# Designing a nanobody against an SCP2 domain-containing protein

The target is an SCP2 domain-containing protein from Actinomycetes.

Target sequence: MAKFGTVEVYEEMGKVLNDDDEWINKRGTKISYSMVFDYGEPVDKAFYTRFESGRVTDVHELDSRGEIEADFVIAGSADVWRGVLTNTIDPTVALTRGQLKVKGKMATLLKNMNAFKYVIEKMSQIPLD

Starting nanobody, numbered sequentially along the chain: QVQLVESGGGLVQAGGSLRLSCAASGITFSKNTMAWYRQDPGKQRALVARISRFDFTKYDDSVKGRFTISRDNAKNTVHLQMNSLKPEDTAVYYCNAKFSRTGESYWGQGTQVTVSS

Structure prediction before any mutation:
Amino acid sequence: MAKFGTVEVYEEMGKVLNDDDEWINKRGTKISYSMVFDYGEPVDKAFYTRFESGRVTDVHELDSRGEIEADFVIAGSADVWRGVLTNTIDPTVALTRGQLKVKGKMATLLKNMNAFKYVIEKMSQIPLD
Amino acid sequence: QVQLVESGGGLVQAGGSLRLSCAASGITFSKNTMAWYRQDPGKQRALVARISRFDFTKYDDSVKGRFTISRDNAKNTVHLQMNSLKPEDTAVYYCNAKFSRTGESYWGQGTQVTVSS
């Protein structure tokens, strides 16, 4: 159980992925990036994650949205993020329509999009309250 | 009410070890991030180590490989094992609890660590 718009979502993501043999041993092995998920109003918070060969090794809420140093910063409104995390908005479509904005190498993000869609599918199975 | 009580500080020679402990009460321990911060005179508190609900850990670069944070949910305690201590590690160390759901943060009173040359 995780509350939308809080770091709980990404802590649960890390637990789910680190316990997932298919992710750790196959689908996620090439994913070694830090990623910040930046939420607009009404959430107005950003959440830092670090992947090391798929393993989630750090998750925390940033103290300030001006302290962003990560391989990718992905920003969107709270509504867009809810749609993405509940698998009702395709993240590739959200990126191409500008609903999600990326700071970082877009080509690298798109190359790994199947891995990230796997993560989103797993996250969609986490109960939100 | 949330209370955090640190212990285990003291005077130690360079190269020695200390183990800090923080006992927590009044919180749902399994739902919090626990951390150790340090404060030098005239400076703001700085993160030393953090451990999340699911044991994700983060260390300041200056202590990586020498310090280990751990938590015991059954005893509502968090620990900082401090090995290979240096005079630069001298500071007041504070325990911190932060609720993941609300972002609310609670602090202990601090414990002095002094490392002599």

All structures and binding outcomes here come from scored predictions, not measurements.

## Trial 1

Problem: What does the replacement S52D do in the binder's CDR2 loop?

Solution: It is predicted to destabilize the complex. S52 only grazes target E11, and the variant has no reliable pose. Aspartate probably repels that nearby glutamate.

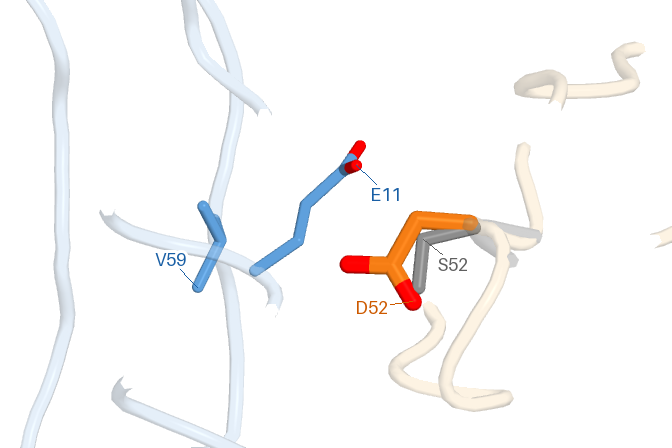
S52D overlaid on the parent pose near target E11 and V59, with the old side chain gray, the new one orange and target residues blue. Only one of the repeated predictions is pictured each time, with dashes for its possible hydrogen bonds; the description keeps to bonds found in a majority of the models.

## Trial 2

Problem: How does S52Y/R53H fare in CDR2?

Solution: The pair is inferior by the score. Binder R53 forms salt bridges with target E11 and E12, whereas the variant's placement is uncertain. Lost positive charge or a crowding tyrosine could be responsible.

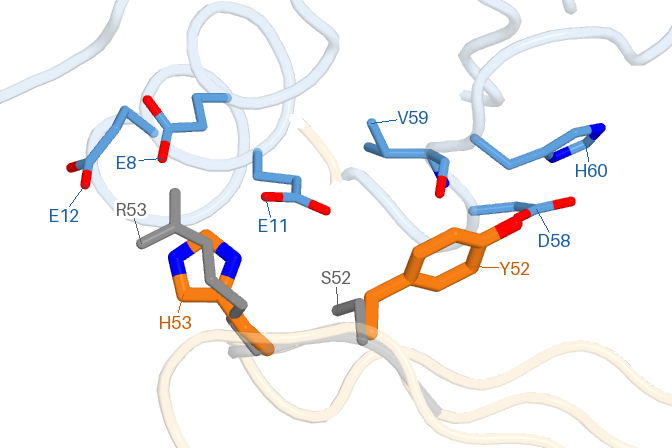
S52Y/R53H overlaid on the parent pose near target E11, E12 and V59.

## Trial 3

Problem: What follows from R101S in CDR3?

Solution: The variant is predicted to bind worse. Binder R101 lies against target K3 and E8 and forms salt bridges with E8 and D129. Serine, short and neutral, cannot supply those bridges, which may explain why no dependable pose emerges.

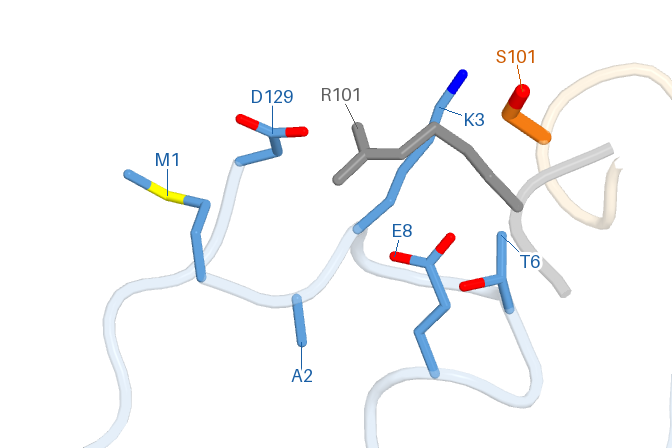
R101S with target K3, E8 and D129.

## Trial 4

Problem: How does F54I in CDR2 compare with the parent sequence?

Solution: By the score, it is inferior. Binder F54 rests on target E11, E12 and K15, along a helix. The variant cannot be placed reliably, perhaps because isoleucine, branched near the backbone, fits that surface poorly.

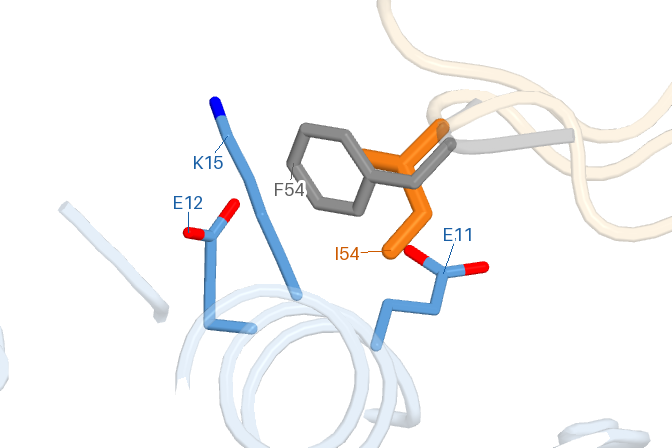
F54I with target E11, E12 and K15.

## Trial 5

Problem: What happens with F54N/T57Y in CDR2?

Solution: The pair is predicted to destabilize the complex, and the pose is uncertain. Asparagine offers the target helix less nonpolar surface, while tyrosine adds bulk where binder T57 brushes target T57. Either could matter.

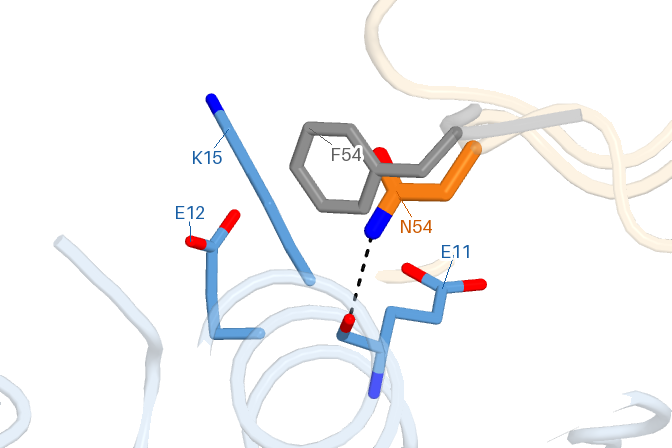
F54N with target E11, E12 and K15.

## Trial 6

Problem: What is the effect of R101K in CDR3?

Solution: Predicted binding is worse, with no trustworthy pose. Lysine keeps the charge, so bridging target E8 and D129 may require arginine's reach and broad guanidinium group.

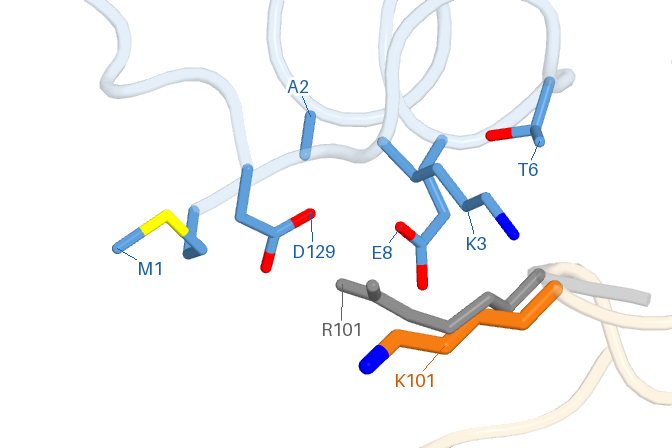
R101K overlaid on the parent pose near target K3, E8 and D129.

## Trial 7

Problem: How does F54Y/K98R, spanning CDR2 and CDR3, fare?

Solution: It is predicted to stabilize the complex and becomes the parent sequence. Binder Y54 keeps the helix packing and adds a hydrogen bond to target E12. Where K98 only skimmed target D63, the longer R98 forms salt bridges with E61 and D63. Binder R53 also gains a bridge to target E8. Neither replacement can take sole credit.

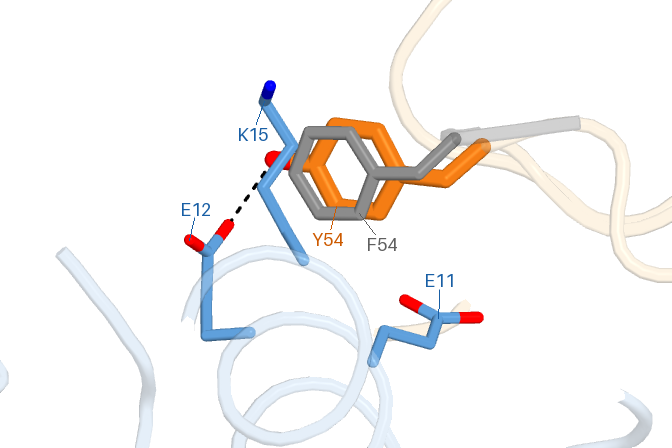
F54Y with target E11, E12 and K15.

## Trial 8

Problem: What does K58H do in CDR2?

Solution: It is superior by the score and is carried forward. Both lysine and histidine rest against target D58, on a strand, so the contacts do not explain the gain.

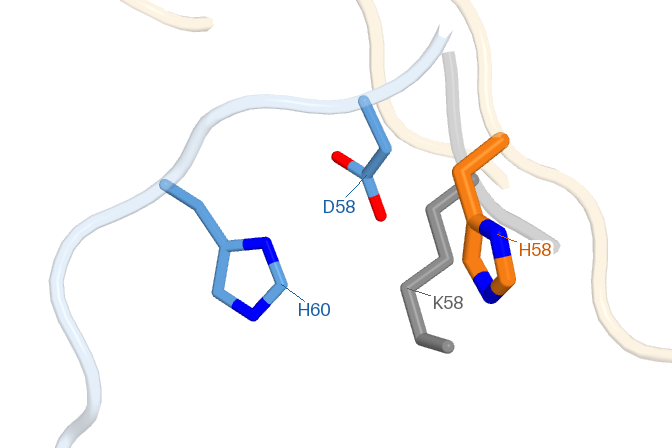
K58H with target D58 and H60.

## Trial 9

Problem: How does R101S fare in this updated parent sequence?

Solution: The variant is predicted to bind far worse and has no reliable pose. The accumulated replacements apparently cannot compensate for losing arginine's bridges to target E8 and D129.

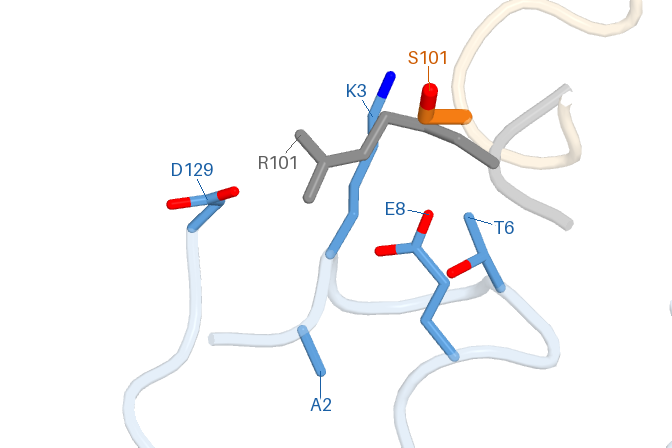
R101S with target K3, E8 and D129.

## Trial 10

Problem: What follows from T57I in CDR2?

Solution: The variant is predicted to bind better and becomes the parent sequence. Isoleucine, like threonine, only brushes target T57, but binder T102 gains a backbone hydrogen bond to target K45. The benefit may therefore be indirect, through loop positioning.

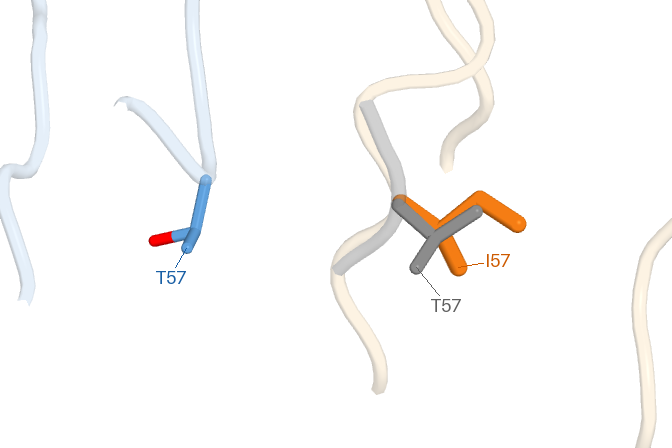
Binder T57I with target T57.

## Trial 11

Problem: What is the effect of R50H in CDR2?

Solution: It is inferior by the score. Histidine retains packing and hydrogen bonding with target H60, but the salt bridge to target D58 becomes a hydrogen bond. Losing that charge pair seems to outweigh a new hydrogen bond from binder Y37 to target D63.

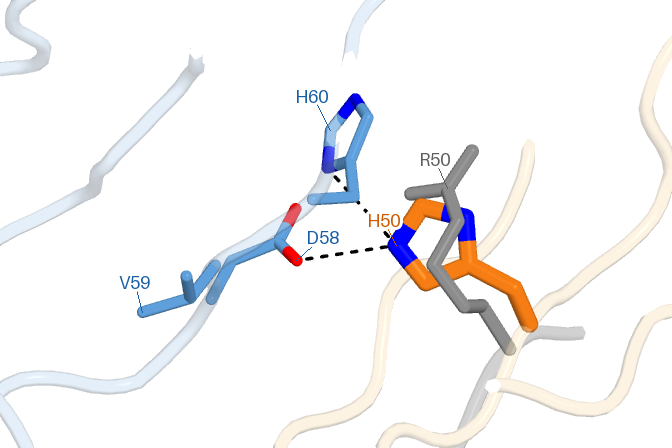
R50H with target D58, V59 and H60.

## Trial 12

Problem: With binder I57 in place, what does R101S do?

Solution: It is predicted to destabilize the complex. Serine makes only glancing contact with target K3, T6 and E8, and arginine's salt bridges disappear. Binder R98 gains packing on target E61 and a hydrogen bond to its backbone, apparently too little to compensate.

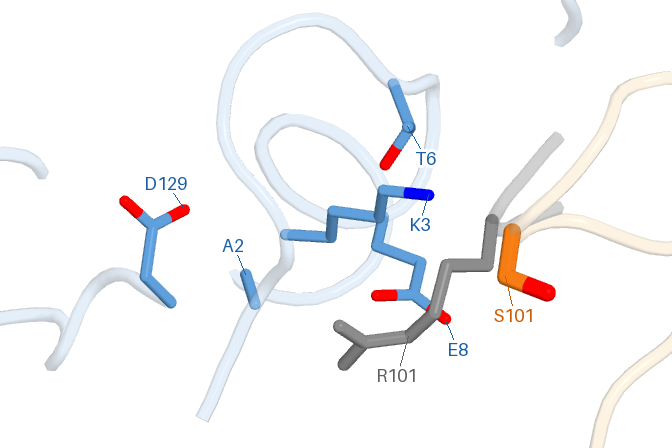
R101S with target K3, T6, E8 and D129.

## Trial 13

Problem: How does Y54L in CDR2 compare with the parent sequence?

Solution: It is about level by the score and is not kept. Leucine preserves packing on target E11, E12 and K15. The hydrogen bond to E12 and binder R53's bridge to target E8 both vanish, suggesting that packing matters more here.

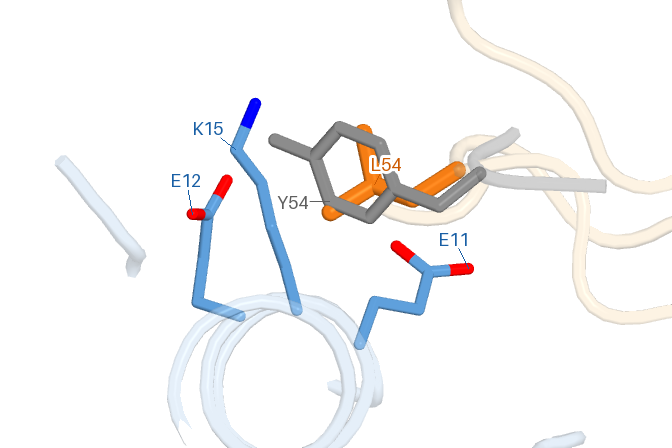
Y54L with target E11, E12 and K15.

## Trial 14

Problem: What happens with R53W/R98K, in CDR2 and CDR3?

Solution: Predicted binding is far worse. Binder R53 bridged target E8, E11 and E12, but tryptophan finds no lasting contact. K98 merely grazes target E61, giving up the bridges to E61 and D63. Binder H58 and T102 also lose their contacts, although binder K31 gains a bridge to target E12. The lost charge pairs are the likely cause, with each replacement's share unknown.

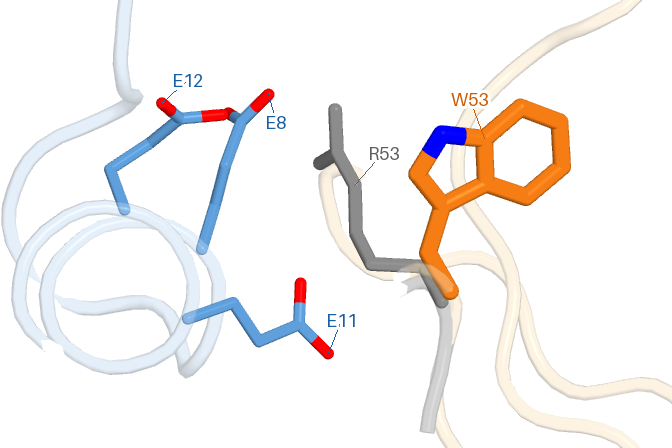
R53W with target E8, E11 and E12.

## Trial 15

Problem: What does Y54L/S105A do across CDR2 and CDR3?

Solution: It is predicted to stabilize the complex, and both replacements are kept. L54 maintains the helix packing, binder R98 gains packing on target E61, and binder R53 loses its bridge to target E8. Since Y54L alone was neutral, S105A appears to help, at least alongside leucine. Neither serine nor alanine there steadily contacts the target, so the mechanism is unclear.

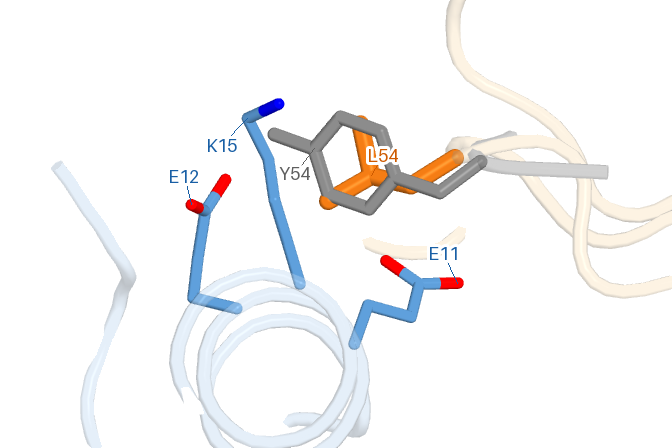
Y54L with target E11, E12 and K15.

## Trial 16

Problem: How does L54S/S100A, in CDR2 and CDR3, fare?

Solution: It is far inferior by the score. S54 gives up the helix packing and just brushes target K15, while A100 lacks the hydroxyl that bonded to target E11. Binder F56 also loses its packing on E11, and binder R53 trades its bridge to target E12 for E8. Binder Y37 gains a hydrogen bond to target D63. Either replacement could loosen the hold on the helix.

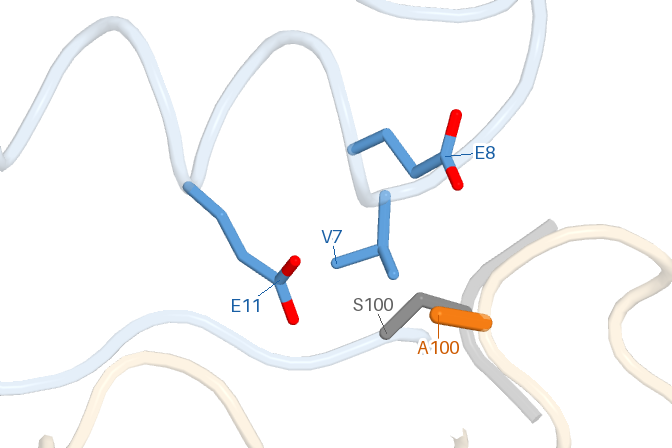
S100A with target V7, E8 and E11.

## Trial 17

Problem: What follows from S100R/R101H in CDR3?

Solution: The pair is predicted to destabilize the complex greatly, leaving no dependable pose. It removes the serine that bonds to target E11 and the arginine that bridges target E8 and D129. An arginine one position earlier apparently cannot substitute, and may crowd the helix.

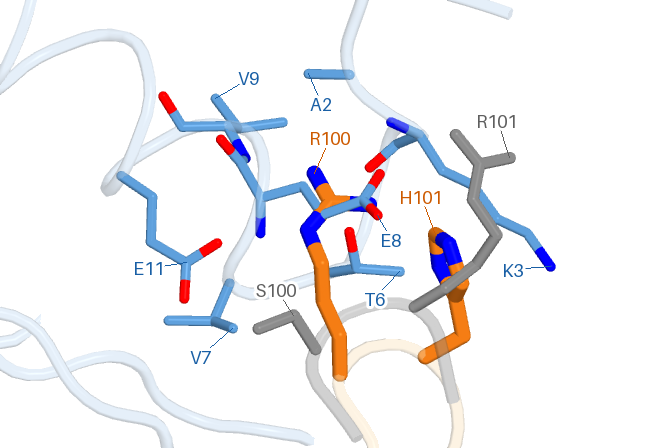
S100R/R101H overlaid on the parent pose near target K3, E8 and E11.

## Trial 18

Problem: What is the effect of K31G/R101S, in CDR1 and CDR3?

Solution: The variant is predicted to bind far worse. S101 makes a backbone hydrogen bond to target K3 in place of arginine's packing and salt bridges. Binder position 31 has no persistent contact before or after. Earlier trials implicate R101S, though glycine might also loosen CDR1.

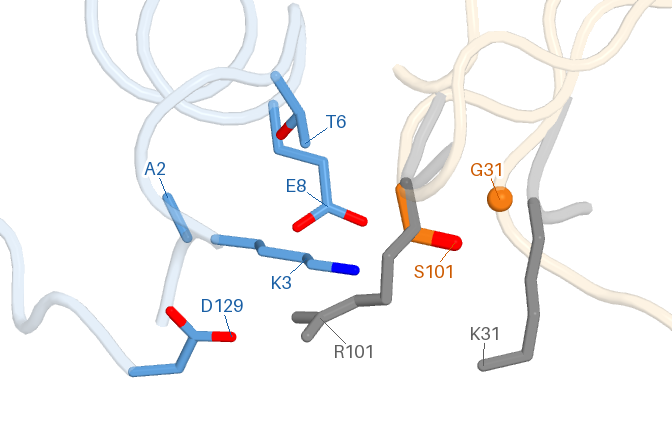
K31G/R101S with target K3, E8 and D129.

## What this target wants from a binder

The best design comes from trial 15 and carries F54L/T57I/K58H/K98R/S105A. It is far superior to the start by the score, and its interface is confidently predicted.

Final sequence: QVQLVESGGGLVQAGGSLRLSCAASGITFSKNTMAWYRQDPGKQRALVARISRLDFIHYDDSVKGRFTISRDNAKNTVHLQMNSLKPEDTAVYYCNARFSRTGEAYWGQGTQVTVSS

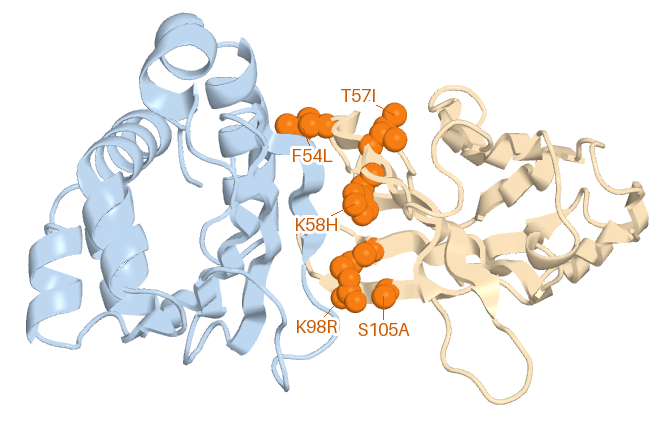
The final complex, with the target pale blue, the binder pale orange and side chains that differ from the start as orange spheres.

The predictions favor binder arginines facing the target's acidic residues: R50 at D58, R53 at E11 and E12, R98 at E61 and D63, and R101 at E8 and D129.

Along the target helix, they favor leucine or tyrosine at binder position 54. The best design also keeps S100, whose hydroxyl bonds to target E11, and F56, whose ring lies on target E11, G14, V56 and V59. Binder H58 rests on target D58, and binder T102 makes a backbone hydrogen bond to target K45. Binder I57 and A105 seem to help indirectly.

The predictions argue against replacing the arginines, even with lysine at 101, and against aspartate at binder position 52 or isoleucine at 54. Small polar residues at 54 and replacements of S100 also look unfavorable, though that evidence comes only from paired changes.